# Side-chain edits in a minibinder against a DUF3019 protein

The target is a DUF3019 domain-containing protein from Rheinheimera.

Target sequence: MFFRYRLLLLAASLFWQPAQAEALLSASPSNCVTLQQGRECHAQIQTAWTISQPLTVCLYLDEQQLQCWHNTASAQWQWHFKDMQSRQLILWQMTDSEQKLHVLATARIEVSWVQSAHKKRLWRRF

Starting binder sequence: SMLEEIIDKLTIIHLKLMIRQMKLQARIKRLQKRARQIQREIKKNKNDPKKVKELKRELRRTHREIVRNFKENKRALKKQQKLQKILIKLLKQL

This is the structural model for those sequences.
Amino acid sequence: MFFRYRLLLLAASLFWQPAQAEALLSASPSNCVTLQQGRECHAQIQTAWTISQPLTVCLYLDEQQLQCWHNTASAQWQWHFKDMQSRQLILWQMTDSEQKLHVLATARIEVSWVQSAHKKRLWRRF
Amino acid sequence: SMLEEIIDKLTIIHLKLMIRQMKLQARIKRLQKRARQIQREIKKNKNDPKKVKELKRELRRTHREIVRNFKENKRALKKQQKLQKILIKLLKQL
């Protein structure tokens, strides 16, 4: 009895698929490391994205619009990142009136401050 | 059998992940509906700068929540897909 219910639950779960738009977004590099705390981190970022059908999309860095594409299914775009904080890249599908409609993909650009291993050695005192 | 017991436990986890995705998708839809409502209210109040500023602040908060829930749903989807592959492999051993 229970074994048959378990098989039914397993079969249902394996064949049930939620509808998901297939979209990819990547940034290279995705890490910006600085040795100067309190200063902006600079990096040239190559962004690449792909969606399953041509749409009107805009790439945002948090709330700042970076670049838009009309009737496009994939693109690569190079830009200069300059910021003191980690930020999120968001690929938004846009309406005909240029309003945000759906989130298609996200990626993150991390900013970190790192103290060198040599500086930590020299700084350590009694 | 031990194999059947493992399959049973993983099936429950798989179902819980599917339910979590359904809940996150429903929340995203509610948030998107709220965002559209706020955008309509901004249009209605074009001549009231204080109201527009307040509504734009709420819209930004709503968009941030949409992004947060999208990321949670993507993580749950990745886990569910990984588990589905494991379950299929184990079922072939029966």
């Amino acid at each position: 009895m229970f074994f048959r219910y378990r098989l039914l639950l397993l079969a249902a779960s394996l064949f049930w698929q939620p509808a998901q738009a297939e979209a990819l977004l990547s940034a290279s590099p995705s890490n910006c490391v600085t040795l100067q705390q309190g200063r902006e981190c600079h990096a040239q970022i190559q962004t690449a994205w792909t969606i399953s059908q041509p749409l009107t999309v805009c790439l945002y860095l948090d709330e700042q619009q970076l670049q838009c594409w009309h009737n496009t299914a994939s693109a690569q775009w190079q830009w200069h990142f300059k910021d003191m904080q980690s930020r999120q890249l968001i690929l938004w599908q846009m309406t005909d009136s240029e309003q945000k409609l759906h989130v298609l993909a996200t990626a993150r650009i991390e900013v970190s401050w790192v103290q060198s291993a040599h500086k930590k050695r020299l700084w350590r005192r009694f | 059998s031990m194999l059947e017991e493992i399959i049973d436990k993983l099936t429950i986890i798989h179902l819980k992940l599917m339910i979590r995705q359904m809940k996150l998708q429903a929340r995203i839809k509610r948030l998107q509906k709220r965002a559209r409502q706020i955008q309509r209210e901004i249009k209605k109040n074009k001549n009231d700068p204080k109201k527009v500023k307040e509504l734009k602040r709420e819209l930004r908060r709503t968009h941030r929540e949409i992004v947060r829930n999208f990321k949670e749903n993507k993580r749950a989807l990745k886990k569910q897909q990984k588990l589905q592959k494991i379950l299929i492999k184990l079922l072939k051993q029966l």

All structures and binding effects here come from a computer model, not from measurement.

## 1. V67W

Val67, on the binder's second helix, rests against Ile90 in a target strand. With tryptophan there, the mutant is predicted to bind far more weakly than the starting design, which remains the running best. No reliable complex emerges to inspect, but the indole ring is probably too bulky for a space that suits valine.

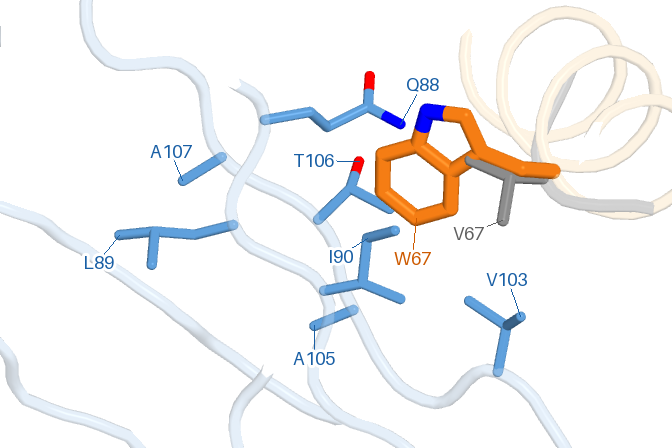
V67W overlaid on the earlier pose near target Gln88, Ile90 and Val103, with the old side chain gray, the new one orange and target residues blue. Throughout, dashed lines are the polar contacts of just the one model drawn; the text goes by what most predictions agree on, which may be fewer bonds.

## 2. F70M

Binder Phe70 lies across a target strand, touching Val103, Leu104, Ala105 and Thr106. Changing it to methionine is predicted to impair binding severely, and the edit is dropped. The binder's placement becomes uncertain. Methionine is also hydrophobic, so the loss suggests that this surface needs the broad, rigid face of a ring.

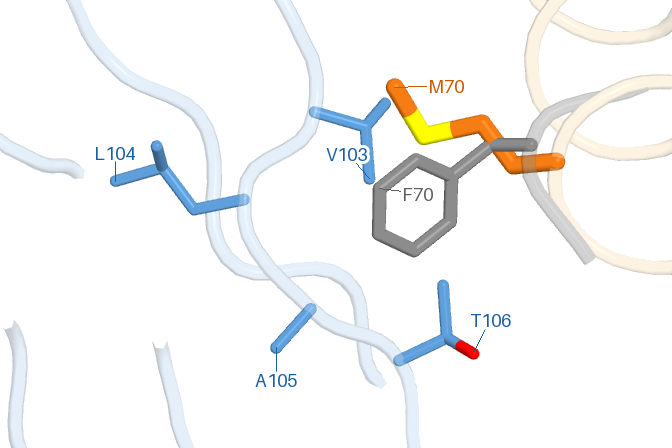
F70M beside target Val103, Leu104, Ala105 and Thr106.

## 3. H63L

His63 of the binder sits against target Trp92 and Lys100. Leucine here is predicted to diminish binding sharply, so histidine stays. The model cannot dock the mutant convincingly. A flat, polar imidazole may fit between an indole and a lysine in a way that a branched aliphatic group cannot.

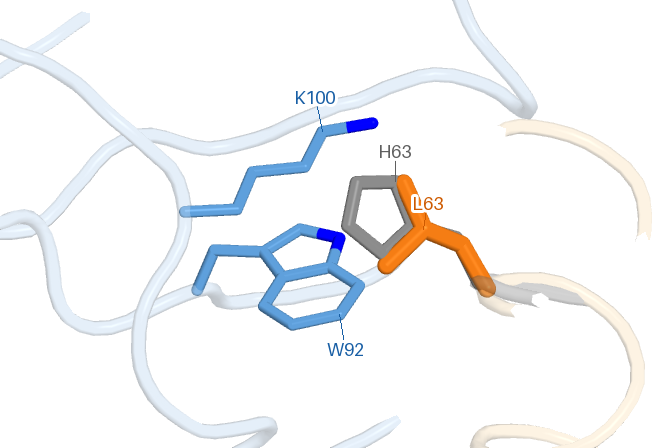
H63L superimposed on the earlier pose, with target Trp92 and Lys100.

## 4. I66W

Binder Ile66 only grazes target Trp92 and Val103. The tryptophan mutant is predicted to bind much more weakly than the running best and is set aside. It has no dependable bound arrangement. Light contact need not mean spare room, and the large ring may crowd the target or neighboring binder side chains.

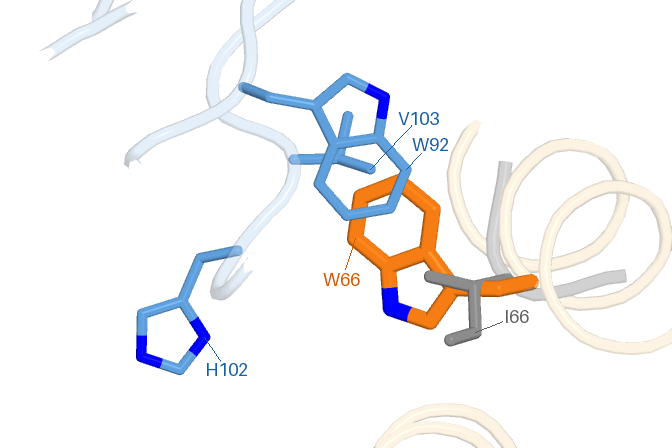
I66W placed on the earlier pose, near target Trp92, His102 and Val103.

## 5. Q80W

Gln80, farther along the binder's second helix, makes no lasting contact with the target. This mutant is predicted to bind far more tightly, and it becomes the running best.

Trp80 lies against Trp16 and Pro18 in a target loop. Elsewhere, binder Thr11 picks up target Leu9 and binder Gln21 picks up Trp16. Binder Met18 leaves target Ser13, and binder Lys71 is no longer close to the like-charged target Arg108. The likeliest source of the gain is the indole covering aromatic and proline rings that glutamine left unused, though the other shifts may contribute.

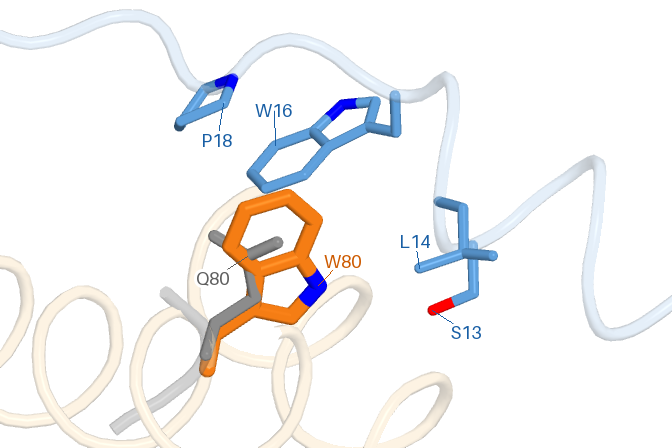
Q80W with target Ser13, Leu14, Trp16 and Pro18.

## 6. V67K

In the binder that now carries Trp80, Val67 still touches target Ile90. Lysine at this position is predicted to impair binding greatly, and valine is retained. The model finds no trustworthy complex. Pressing a charged amine against a hydrophobic patch probably costs it water without offering a good partner in return.

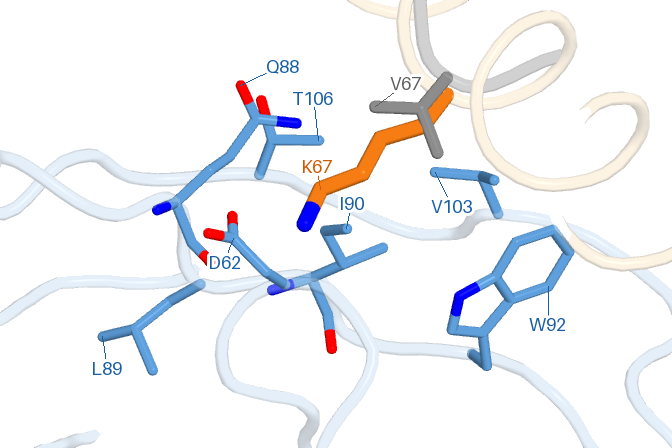
V67K overlaid on the earlier pose, among target residues including Asp62, Ile90 and Trp92.

## 7. Q39F

Gln39, on the binder's first helix, meets Gln99 in a target loop. The phenylalanine mutant is predicted to bind much more weakly, leaving the running best unchanged. Its position on the target is unresolved. An aromatic ring may suit this polar loop poorly, but the modest original contact does not explain so large an effect.

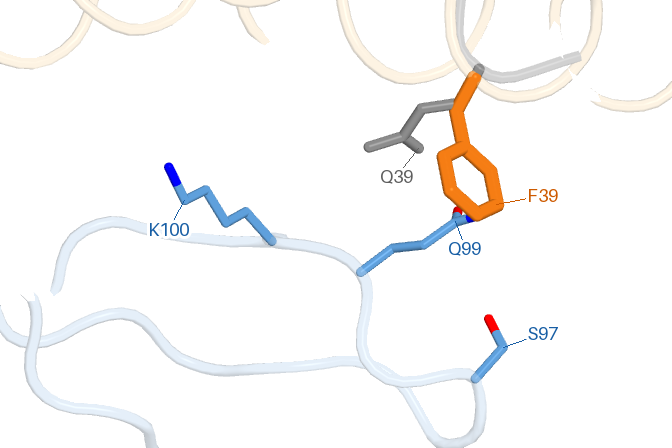
Q39F set on the earlier pose beside target Ser97, Gln99 and Lys100.

## 8. L91F

Near the binder's C-terminus, Leu91 leans on Leu10 of the target helix. Phenylalanine is predicted to leave binding about the same, and the edit is not carried forward. Phe91 keeps the Leu10 contact and also reaches target Leu7. The site appears to accept either hydrophobic shape, with little to gain from the longer reach.

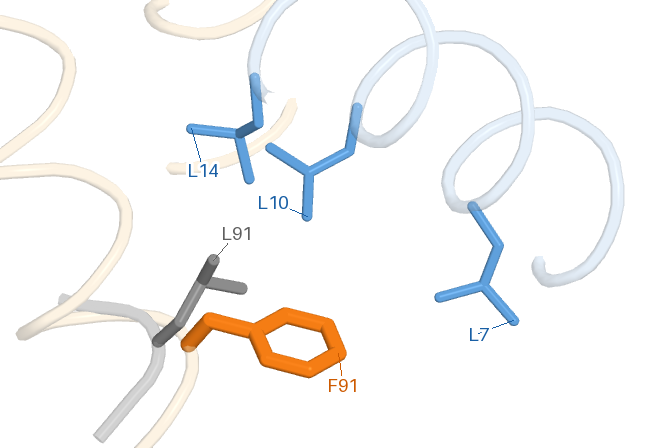
L91F with target Leu7, Leu10 and Leu14.

## 9. L91K

The same binder leucine, in contact with target Leu10, now becomes lysine. This edit is predicted to diminish binding steeply, so Leu91 stays. No well-defined complex results. Set beside the tolerated phenylalanine, the outcome suggests that the leucine-rich target helix allows some freedom in shape here but needs a nonpolar partner.

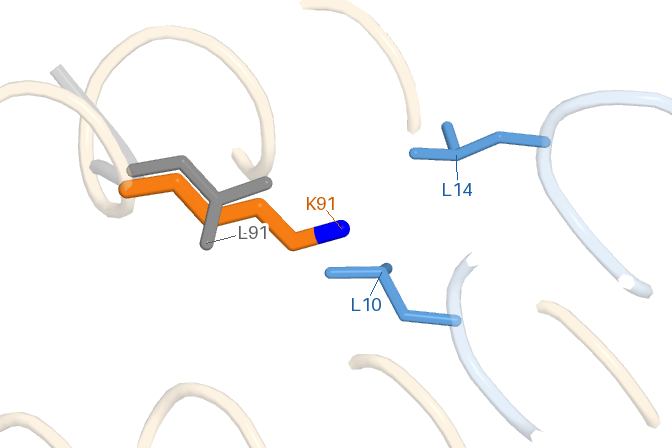
L91K superimposed on the earlier pose, near target Leu10 and Leu14.

## 10. V67N

Binder Val67, against target Ile90, is exchanged for asparagine, a polar residue of similar size. The mutant is predicted to bind far more weakly and is discarded. The model cannot place it with confidence. Bulk alone is an unlikely cause this time. Taken together, tryptophan, lysine and asparagine suggest that the position needs to be both compact and hydrophobic.

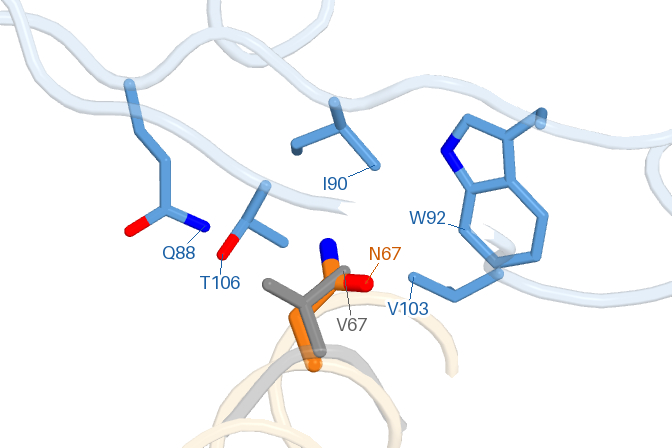
V67N laid over the earlier pose, with target Gln88, Ile90, Trp92, Val103 and Thr106.

## 11. D8Y

Asp8, early in the binder's first helix, lies against target Arg6 and forms a salt bridge with it. Predicted binding hardly changes with tyrosine, and the running best keeps aspartate. Tyr8 loses the bridge and finds no consistent partner. The ion pair probably contributes little, as is common when water competes for charges at the edge of an interface.

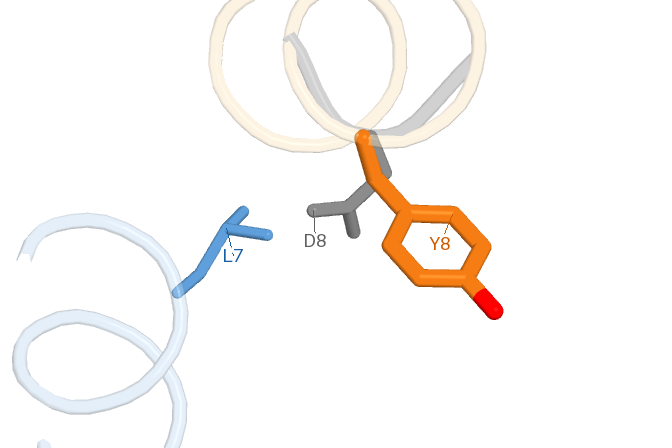
D8Y near target Leu7, with the old binder overlaid on the new pose.

## 12. L15R

Binder Leu15 touches Leu9 and Ser13 on the target helix. Arginine is predicted to impair binding heavily and is not adopted. There is no reliable structure from which to read its contacts. A long, charged side chain probably disrupts the close nonpolar fit against this helix, much as lysine seems to at binder position 91.

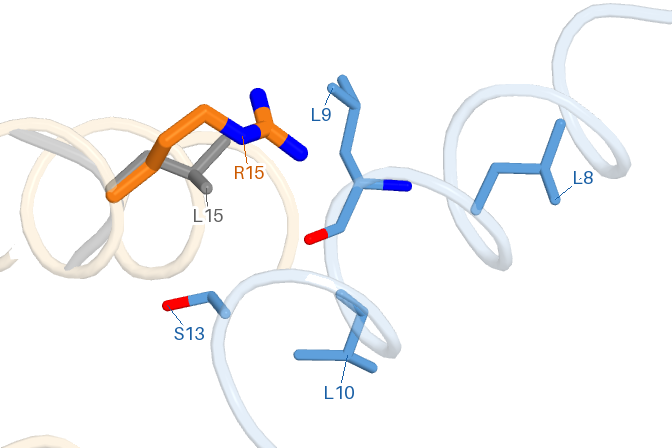
L15R placed on the earlier pose alongside target Leu8, Leu9, Leu10 and Ser13.

## 13. Q84K

Gln84 of the binder rests on target Leu14 and hydrogen-bonds to its backbone. Lysine is predicted to improve binding, so Q84K joins Q80W in the running best.

Lys84 makes the same kinds of contact with Leu14, so the contacts alone do not account for the gain. One possibility is electrostatic. Leu14 lies at the C-terminal end of the target helix, where free backbone carbonyls tend to favor a nearby positive charge.

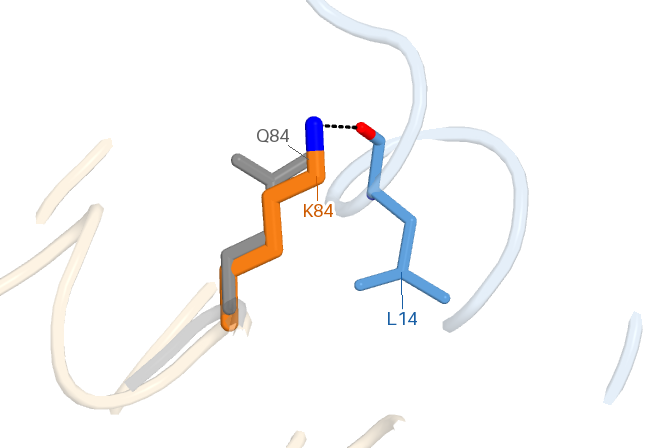
Q84K next to target Leu14.

## 14. K71M

Binder Lys71 runs alongside Gln88 in a target strand and forms a hydrogen bond with it. The methionine mutant is predicted to bind about as tightly as the running best, which stays as it is. Met71 gives up the hydrogen bond but touches both Gln88 and target Thr106. Binder Arg60 also loses its contact and salt bridge with target Glu63. The added packing may roughly offset the lost polar interactions.

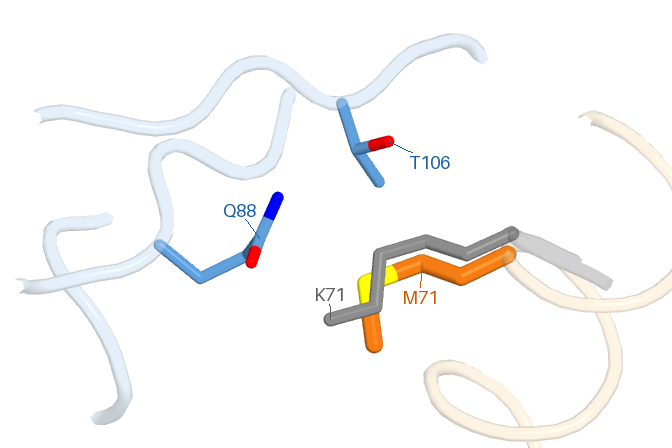
K71M with target Gln88 and Thr106.

## 15. Q32H

Gln32, on the binder's first helix, hydrogen-bonds to His102 in a target strand. Histidine is predicted to diminish binding greatly, and the edit is rejected. His32 still touches His102, but its hydrogen bond goes to the backbone of target Leu101. This suggests that the direct bond to His102 matters and that a nearby backbone bond is a poor substitute.

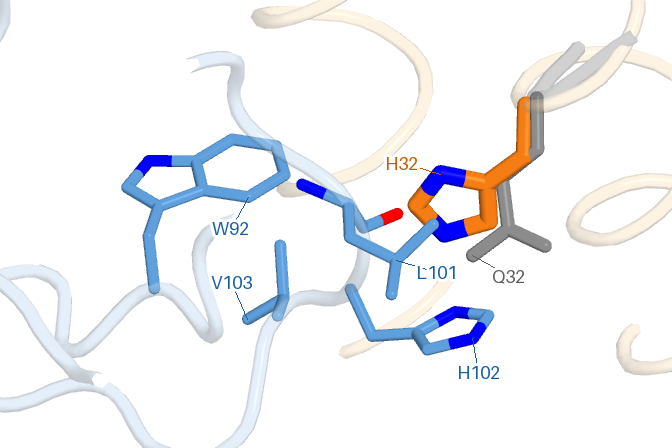
Q32H among target Trp92, Leu101, His102 and Val103.

## 16. Q32E

Binder Gln32, the hydrogen-bond partner of target His102, is next replaced with glutamate. The edit is predicted to boost binding and enters the running best alongside Q80W and Q84K.

Glu32 keeps the hydrogen bond and now also sits snugly against His102, while binder Arg60 loses its contact and salt bridge with target Glu63. Glutamate has nearly the shape of glutamine, and its carboxylate is probably a stronger acceptor for the imidazole NH. Any positive charge on the histidine would add to the attraction.

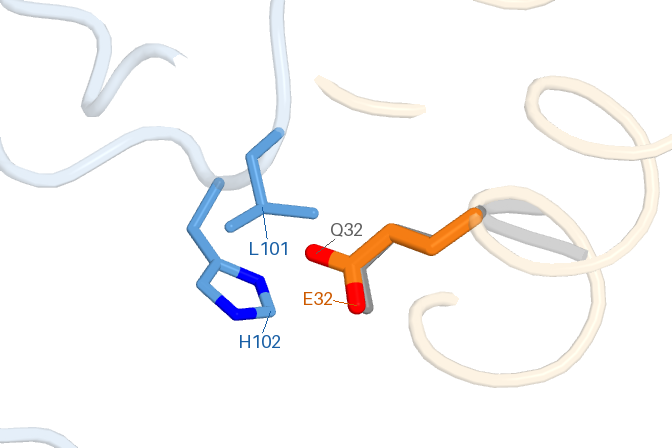
Q32E beside target Leu101 and His102.

## 17. E32I

The binder's new Glu32 both touches and hydrogen-bonds to target His102. With isoleucine in its place, the mutant is predicted to bind far more weakly, so glutamate stays. The model no longer settles on a bound arrangement. Isoleucine's side chain cannot form hydrogen bonds, which fits the inference from glutamine, histidine and glutamate that this position depends on bonding to His102.

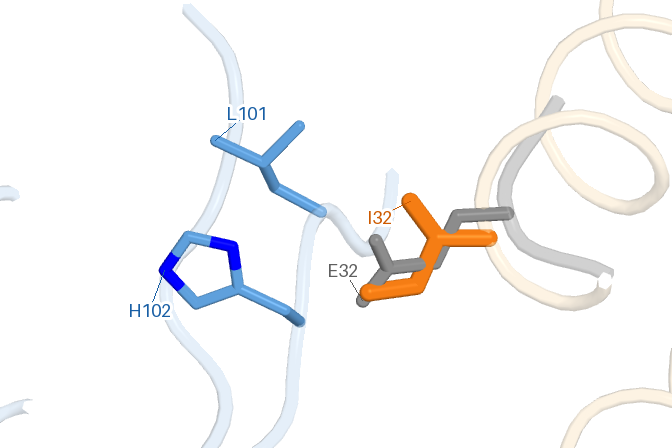
E32I with target Leu101 and His102.

## 18. Q21V

Gln21, on the binder's first helix, lies against target Trp16. Valine is predicted to make little difference to binding, and the running best retains glutamine. Val21 still touches Trp16, and binder Leu77 gains a contact with target Gln20. Simple packing seems to be enough here, with no evident need for the amide.

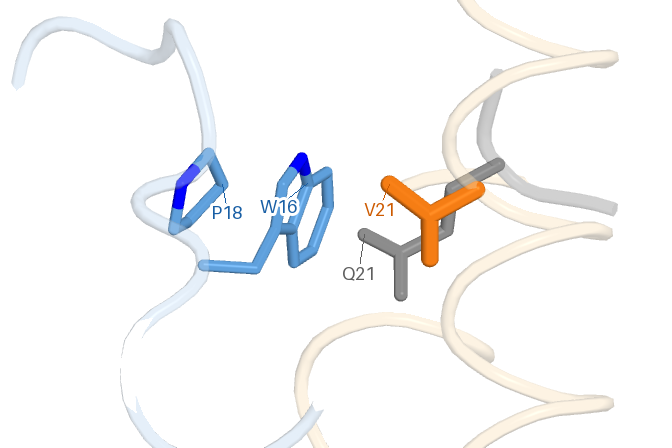
Q21V near target Trp16 and Pro18.

## The best design and what the target favors

The best design overall is Q32E/Q80W/Q84K. It is predicted to bind far more tightly than the starting design, and its interface is modelled with confidence.

Final binder sequence: SMLEEIIDKLTIIHLKLMIRQMKLQARIKRLEKRARQIQREIKKNKNDPKKVKELKRELRRTHREIVRNFKENKRALKKWQKLKKILIKLLKQL

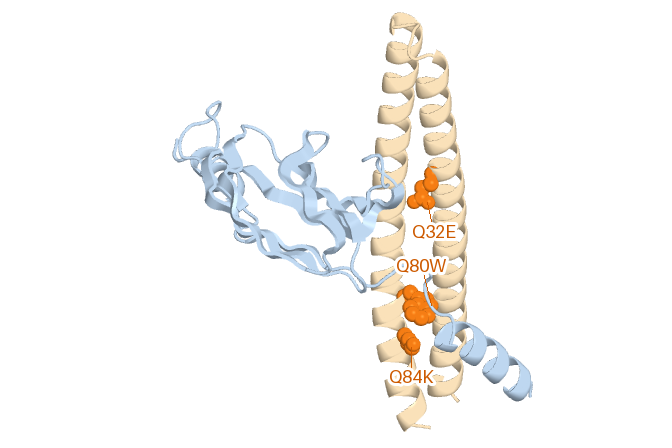
The whole final complex, with the target pale blue, the binder pale orange and the side chains that differ from the start as orange spheres.

Against the target's strands, the predictions favor a close match of shape. Binder position 67 suits a compact hydrophobic residue on target Ile90 and Trp92, position 70 an aromatic ring over target Val103 to Thr106, and position 63 histidine over leucine. Position 32 calls for a hydrogen-bond partner for target His102, with glutamate the best of those tried.

Along the target's helix and the loop after it, the predictions favor tryptophan at binder position 80, covering target Trp16 and Pro18, which gives the largest computed gain. They also favor lysine at 84, by the backbone of target Leu14, and nonpolar side chains at 15 and 91, facing target Leu9 and Leu10.

Binder positions 8, 21 and 71 tolerate the edits tried, so a salt bridge or hydrogen bond in a model is not necessarily important. The predictions argue against tryptophan at 66 or 67, polar or charged residues at 67, positive charge at 15 or 91, phenylalanine at 39, and side chains at 32 that give up the hydrogen bond to target His102.